# Mutating a minibinder against a WD40 repeat protein

The target is a WD40 repeat domain-containing protein from Eubacteriales.

Target sequence: MMNCIEMMDAFNSIQGWKVVTGFSVGGFEWLAFSKKDSSKMLIISSQKITEIDCSTGMLEECDADYDEEALIAYSDSLPDEELSLAGLYGGQLRQETESARVEVITSENHITKAFFYSEGKQTLIFDNYGFYTCGFSYDGNYFVLADDGGIYILKRV

Starting binder sequence: GSRLKELGQTIRLYRSALRNGQYEEASVYAARIEALVAAIDEPEIVEMYDEVLRALRELEEEGNSEPYYVVLYDLEDKVKEVERR

Structure prediction before any mutation:
Amino acid sequence: MMNCIEMMDAFNSIQGWKVVTGFSVGGFEWLAFSKKDSSKMLIISSQKITEIDCSTGMLEECDADYDEEALIAYSDSLPDEELSLAGLYGGQLRQETESARVEVITSENHITKAFFYSEGKQTLIFDNYGFYTCGFSYDGNYFVLADDGGIYILKRV
Amino acid sequence: GSRLKELGQTIRLYRSALRNGQYEEASVYAARIEALVAAIDEPEIVEMYDEVLRALRELEEEGNSEPYYVVLYDLEDKVKEVERR
Repeated sequence: MMNCIEMMDAFNSIQGWKVVTGFSVGGFEWLAFSKKDSSKMLIISSQKITEIDCSTGMLEECDADYDEEALIAYSDSLPDEELSLAGLYGGQLRQETESARVEVITSENHITKAFFYSEGKQTLIFDNYGFYTCGFSYDGNYFVLADDGGIYILKRV
Repeated sequence: GSRLKELGQTIRLYRSALRNGQYEEASVYAARIEALVAAIDEPEIVEMYDEVLRALRELEEEGNSEPYYVVLYDLEDKVKEVERR
């Protein structure tokens, strides 16, 4: 099993990508990247709703209306945009860009492995229980992984 | 109902607390899970919760945590299944 220290070591080993932030989120449920502003991402937990600037890691609490069956959210901080959710029991983030991809394999005993591919190299970035989702922003410049421990954000450099 | 949704959310809060080493918070969530299972009183959920308790005793006696985590995730799946009926 990979703990958070081993995950950070793996992320830091990926050439062409930089860790922006990693933080705990109690009760993670959903996330969504903005299409209009590729640096912005909505995070929905049972405790609160926040927006993060993926380029800086800065968090701001906000409000949103969301539909877990339609996998859609509308955020007051990202007006006039229909956000596509990924997380708890559905949705999927972009899994491949021109420069990178992620492969996720979950076993019958609830253990997930995630492999990050970039510049011809494979990096194991997750091997544990409690995986929710991972993937790329619409412009391909940010990567997020969410698990029971929290959220990790990488930026392409 | 709303108690079923709260139970699922509380299970996820409990797991997050365990993952982040927040054991005092985890104890509070564990107590809430027990209360919610009793209040909901759905046979399939009670049965699955009994399996979680059995796995916890195995962890305490034998030190093997894998069965405990597996049945804990199975419990959340059961809660979701019952909620969707």

All structures and binding changes described here come from a model's predictions for each variant, not from measurement.

1. The mutation L13R comes out far behind the starting design in the prediction. L13, on the binder's first helix, lies against target G26, G27 and Q47, whereas with arginine the model cannot place the binder reliably. Glycines leave the target's backbone exposed, and a long, charged side chain probably fits that surface less well than leucine does.

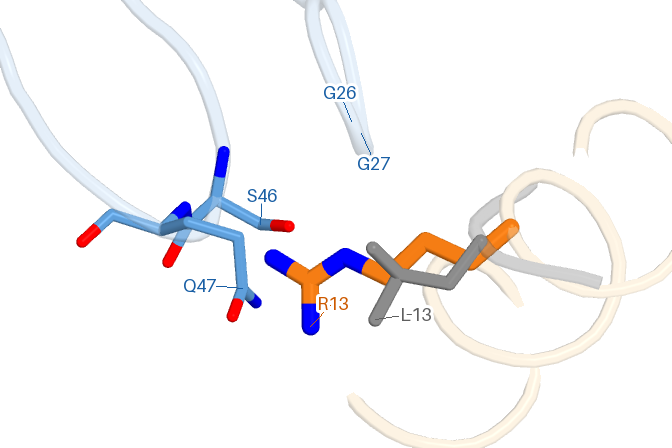
L13R is laid onto the earlier design's pose near target G26, G27, S46 and Q47, with the old side chain gray, the new one orange and the target's residues blue. Each close-up shows one of several predicted models, with close polar atoms joined by dashes; only those that persist from model to model count as bonds in the text.

2. With R32Q/N64E, computed binding goes up. Binder position 32 is on helix 2 and position 64 is in a loop, and neither touches the target consistently before or after. The contacts therefore do not explain the gain, nor can it be assigned to either mutation. This candidate becomes the running best, and both mutations are carried forward.

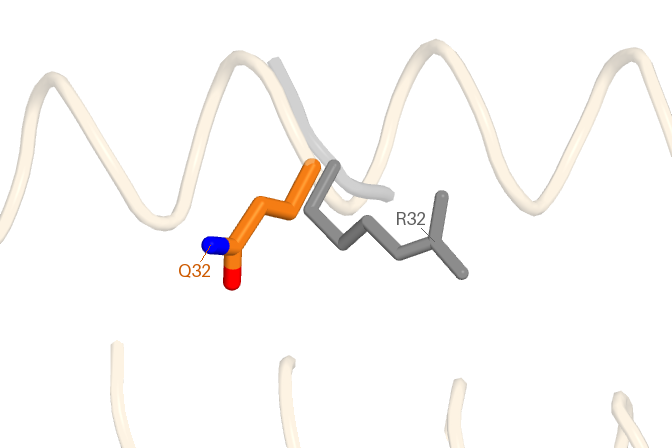
R32Q is shown with no target residue close enough to be drawn.

3. L13I/R19K is predicted to be very harmful. Isoleucine at 13 keeps the contact with target Q47 but loses G26 and G27, perhaps because it branches closer to the helix backbone. At 19, also on helix 1, lysine preserves arginine's hydrogen bond to the backbone of target Y129 and its contacts with D148 and G149, but not its salt bridge to D147. New contacts from binder R12 to target Y89 and from binder E66 to target Y129 do not compensate. Both substitutions look conservative, yet the pair is dropped.

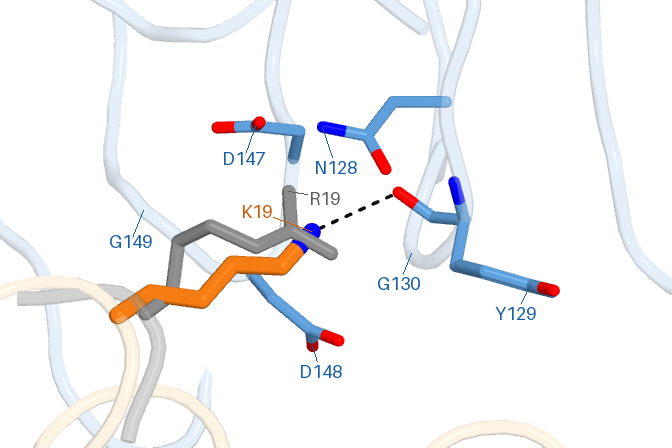
R19K is shown beside target N128, Y129, G130, D147, D148 and G149.

4. Computed binding falls sharply with R12Q/L13F. R12, on helix 1, forms a salt bridge with target E29 and rests against L88 and Y132. Neutral glutamine cannot make that bridge, and instead touches target G27 and hydrogen-bonds to Y132 and the F28 backbone. Phenylalanine at 13 keeps all of leucine's partners. Elsewhere, binder K5 loses its salt bridge to target E68, and binder Q9 and N20 lose hydrogen bonds to target E29 and G149. Losses spread along the helix suggest that it sits differently, though either mutation could be responsible.

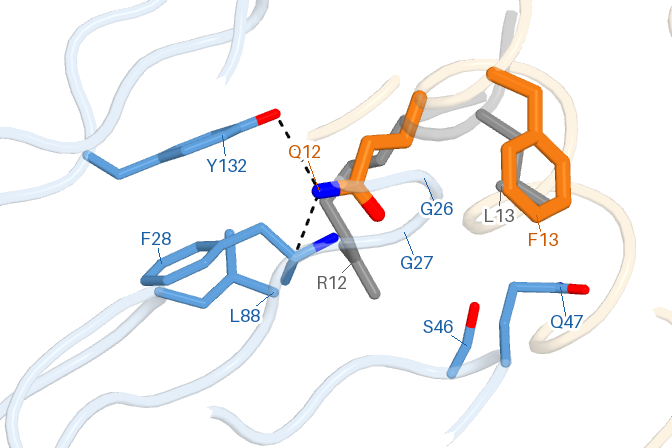
R12Q and L13F are shown with target G26, G27, F28, S46, Q47, L88 and Y132.

5. The candidate R12Y/D74K finishes far behind the running best in the prediction. Tyrosine removes the positive charge that pairs with target E29. On helix 4, lysine reverses the charge of D74, which hydrogen-bonds to target H110. Both binding helices thus give up a polar partner, a plausible reason why no dependable binding arrangement emerges.

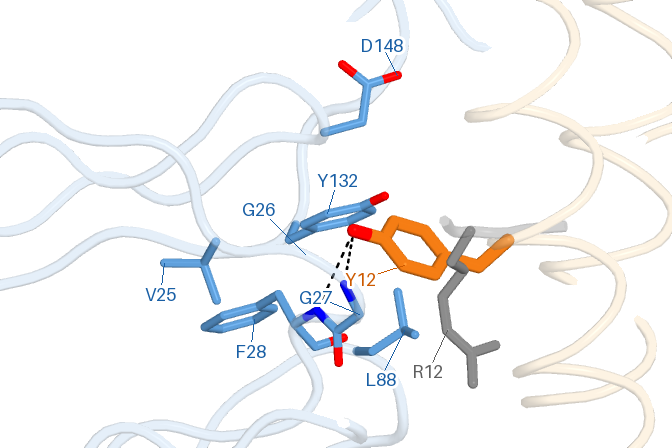
R12Y is shown among target V25, G26, G27, F28, L88, Y132 and D148.

6. S27A is predicted to be harmless, leaving computed binding about level. Neither serine nor alanine at this helix 2 position makes a lasting contact with the target. Binder K80 loses its contact with target Y89, at no evident cost. With no gain to show, the mutation is not kept.

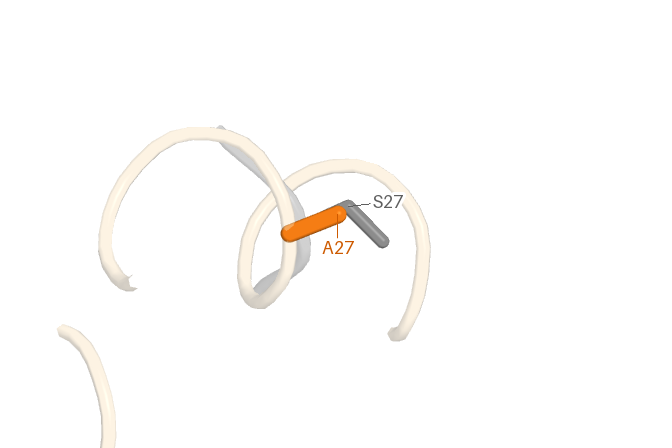
S27A is shown with no target residue near enough to appear.

7. For R15Y/Y73S, computed binding goes down steeply. In the running best, R15 on helix 1 hydrogen-bonds to target Y132 and forms a salt bridge with D148. Y73 on helix 4 lays its ring against target H110, Y129 and G130 and also hydrogen-bonds to D148. The variant's placement is too uncertain for its contacts to be read. Tyrosine lacks arginine's charge and serine lacks tyrosine's reach, so the pair probably weakens the hold on target D148 from two sides.

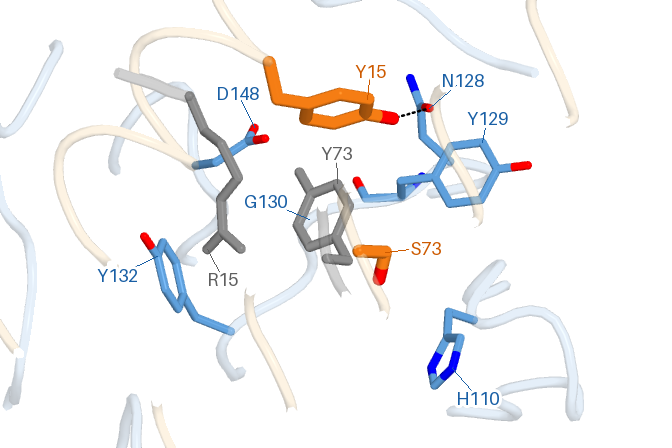
Y73S and R15Y are shown with target H110, N128, Y129, G130, Y132 and D148.

8. R19I/D74Q also comes out far behind in the prediction. Isoleucine at 19 retains only the contact with target D148, giving up G149 and the polar links to Y129 and D147. Glutamine at 74 merely grazes target H110, where aspartate makes a hydrogen bond. Binder R15 also loses its hydrogen bond to target Y132, and binder Y69 comes away from target Y129. The cost cannot be divided between the two mutations.

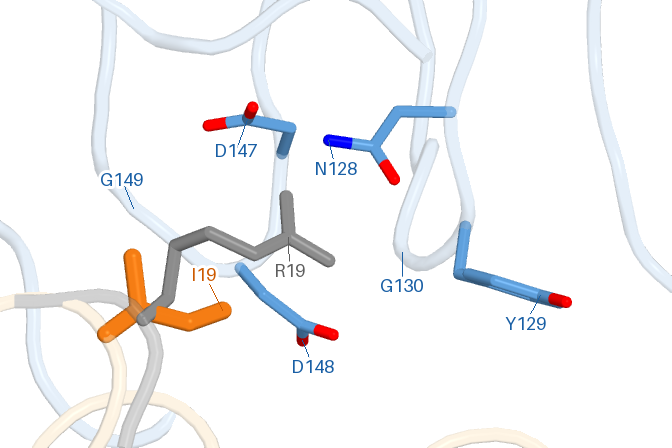
R19I is shown near target N128, Y129, G130, D147, D148 and G149.

9. The prediction marks R12Y/Y73K as severely harmful. Position 12 again loses its charge opposite target E29, while a flexible lysine replaces the broad ring that meets target H110, Y129 and G130. The model finds no trustworthy placement for the binder. Since both candidates containing R12Y also alter helix 4, its own effect remains unresolved.

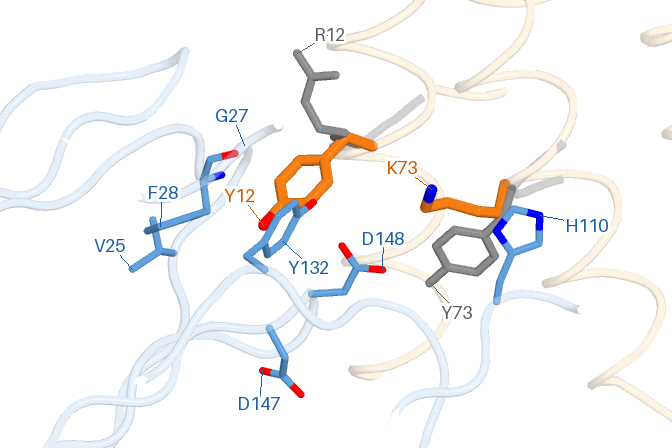
R12Y and Y73K are overlaid on the earlier design's pose, with target V25, G27, F28, H110, Y132, D147 and D148.

10. R19M alone brings a large drop in computed binding. Methionine still lies against target D148 and G149, but it can form neither the salt bridge to D147 nor arginine's hydrogen bond to the Y129 backbone. One inference is that a long side chain in this acidic spot is a poor fit unless it brings arginine's polar contacts.

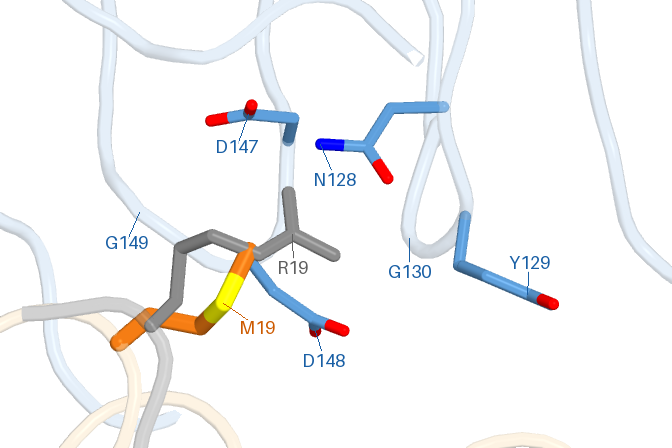
R19M is shown alongside target N128, Y129, G130, D147, D148 and G149.

11. With L13W, the binder falls far behind in the prediction. Leucine's fit against target G26, G27 and Q47 gives way to a complex that the model cannot settle. Tryptophan is hydrophobic too, but probably too bulky here. Together with the arginine, isoleucine and phenylalanine candidates, this suggests that the site is selective for leucine's size and shape.

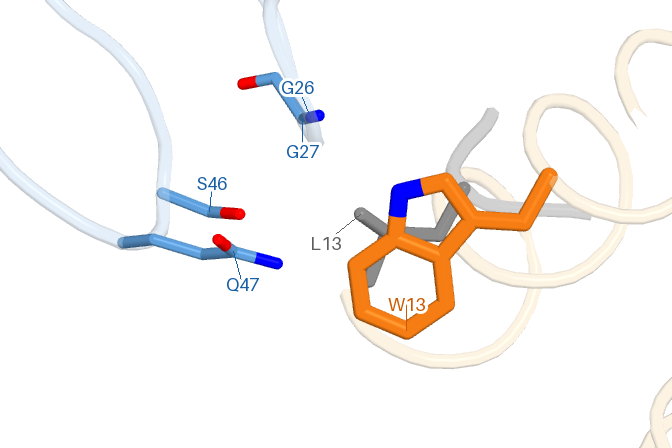
L13W is shown next to target G26, G27, S46 and Q47.

12. K80H is predicted to be helpful. Like lysine, histidine at this helix 4 position rests against target Y89, and its flat ring may suit an aromatic neighbor better. Binder D77, about one turn away, gains a hydrogen bond to the same tyrosine, while binder R15 trades its hydrogen bond to target Y132 for a packing contact. This candidate is the new running best.

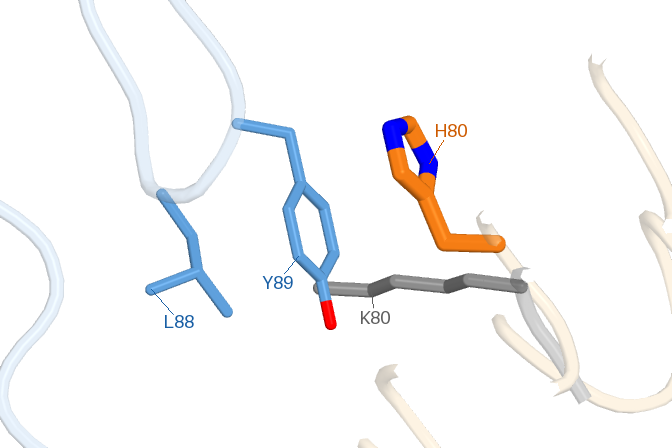
K80H is shown with target L88 and Y89.

13. Computed binding goes down with H80S. Serine still touches target Y89, but the hydrogen bond from binder D77 to that residue disappears. Binder R15 returns to hydrogen bonding with target Y132, and binder Y73 gains a hydrogen bond to the target G130 backbone, without making up the difference. Of the three residues tried at 80, only histidine comes with the D77 bond, which may be part of its advantage. H80 stays.

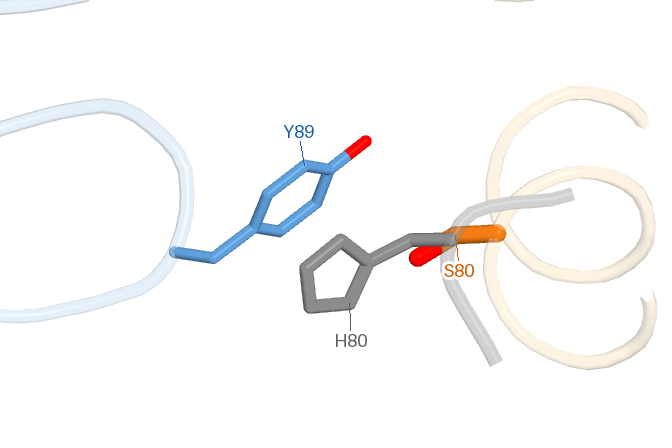
H80S is shown beside target Y89.

14. R12K/R15V/N20M/D77Y comes out a long way behind in the prediction. Lysine at 12 forms a salt bridge with target E29, but loses the contacts that arginine makes in the running best with F28, L88, Y89 and Y132. Valine at 15 gives up target Y132 and the salt bridge to D148, which it only brushes. Methionine at 20 touches target S24 instead of G149, and tyrosine at 77 leans on target Y89 in place of a hydrogen bond. Binder R19 also rearranges, moving its salt bridge from target D147 to D148. Shortening the side chains at 12 and 15 plausibly matters, but no single cause can be isolated.

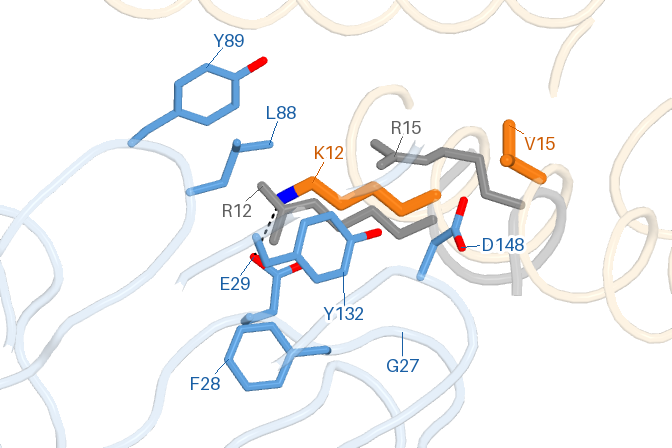
R12K and R15V are shown with target G27, F28, E29, L88, Y89, Y132 and D148.

15. With R3L/R19A/D41G/E58V, computed binding goes up. Binder positions 3 (helix 1), 41 (a loop) and 58 (helix 3) make no persistent target contact before or after. Alanine at 19 keeps only the contact with target D148, losing Y129, D147 and G149. Meanwhile, binder R12 gains packing against target E29, and binder E76 gains packing and a backbone hydrogen bond with target Y89. Arginine at 19 is therefore dispensable in this setting. Alanine may be small enough to let the helices settle where longer replacements do not, or the other mutations may offset a loss. All four are kept.

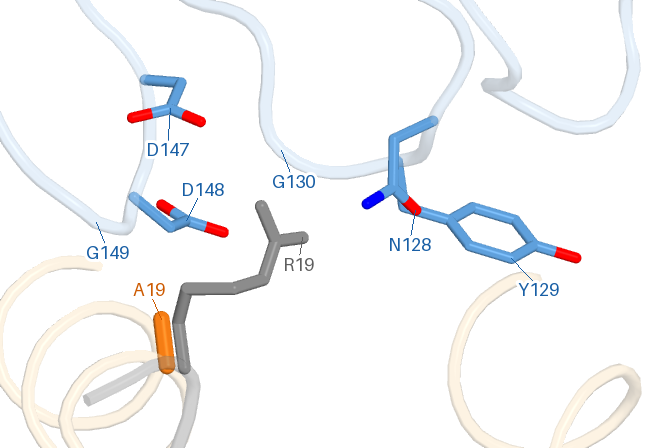
R19A is shown near target N128, Y129, G130, D147, D148 and G149.

This last candidate is the best overall, carrying R3L/R19A/R32Q/D41G/E58V/N64E/K80H. It comes out far ahead of the starting design in the prediction, and its interface is modelled with confidence.

Final binder sequence: GSLLKELGQTIRLYRSALANGQYEEASVYAAQIEALVAAIGEPEIVEMYDEVLRALRVLEEEGESEPYYVVLYDLEDKVHEVERR

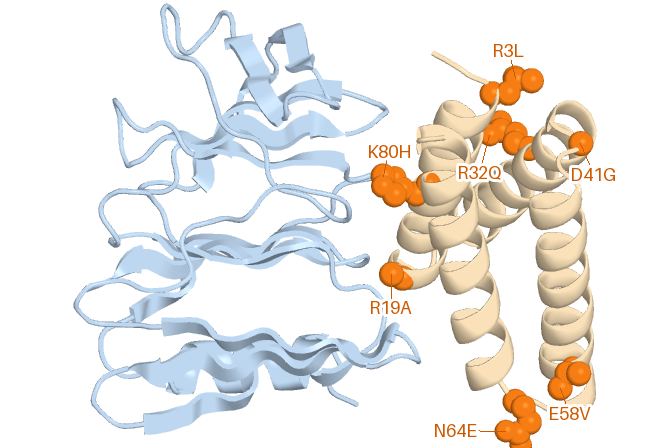
The whole final complex is shown with the target pale blue, the binder pale orange and the side chains that differ from the start as orange spheres.

The predictions favor a binder that meets this target with helices 1 and 4. On helix 1, they favor arginines at 12 and 15, which pair with target E29 and D148 and both rest against Y132, and leucine at 13, against target G27 and Q47. Binder K5 and S16 add polar contacts to target E68 and to the V25 and D148 backbones, though neither is tested by mutation. Position 19 accommodates arginine or, in the final combination, alanine.

On helix 4, the favored design has tyrosine at 73, spanning target H110, Y129 and D148, and aspartate at 74, hydrogen-bonded to H110. Binder E76, D77 and H80 gather around target Y89, with histidine preferred over lysine or serine at 80.

The predictions most directly disfavor arginine or tryptophan at 13 and methionine at 19. They also argue against lysine or isoleucine at 19 and against replacing R12, R15, Y73 or D74, although that evidence comes only from combined mutations. Positions away from the interface are worth varying, since they can raise computed binding in ways the contacts do not explain.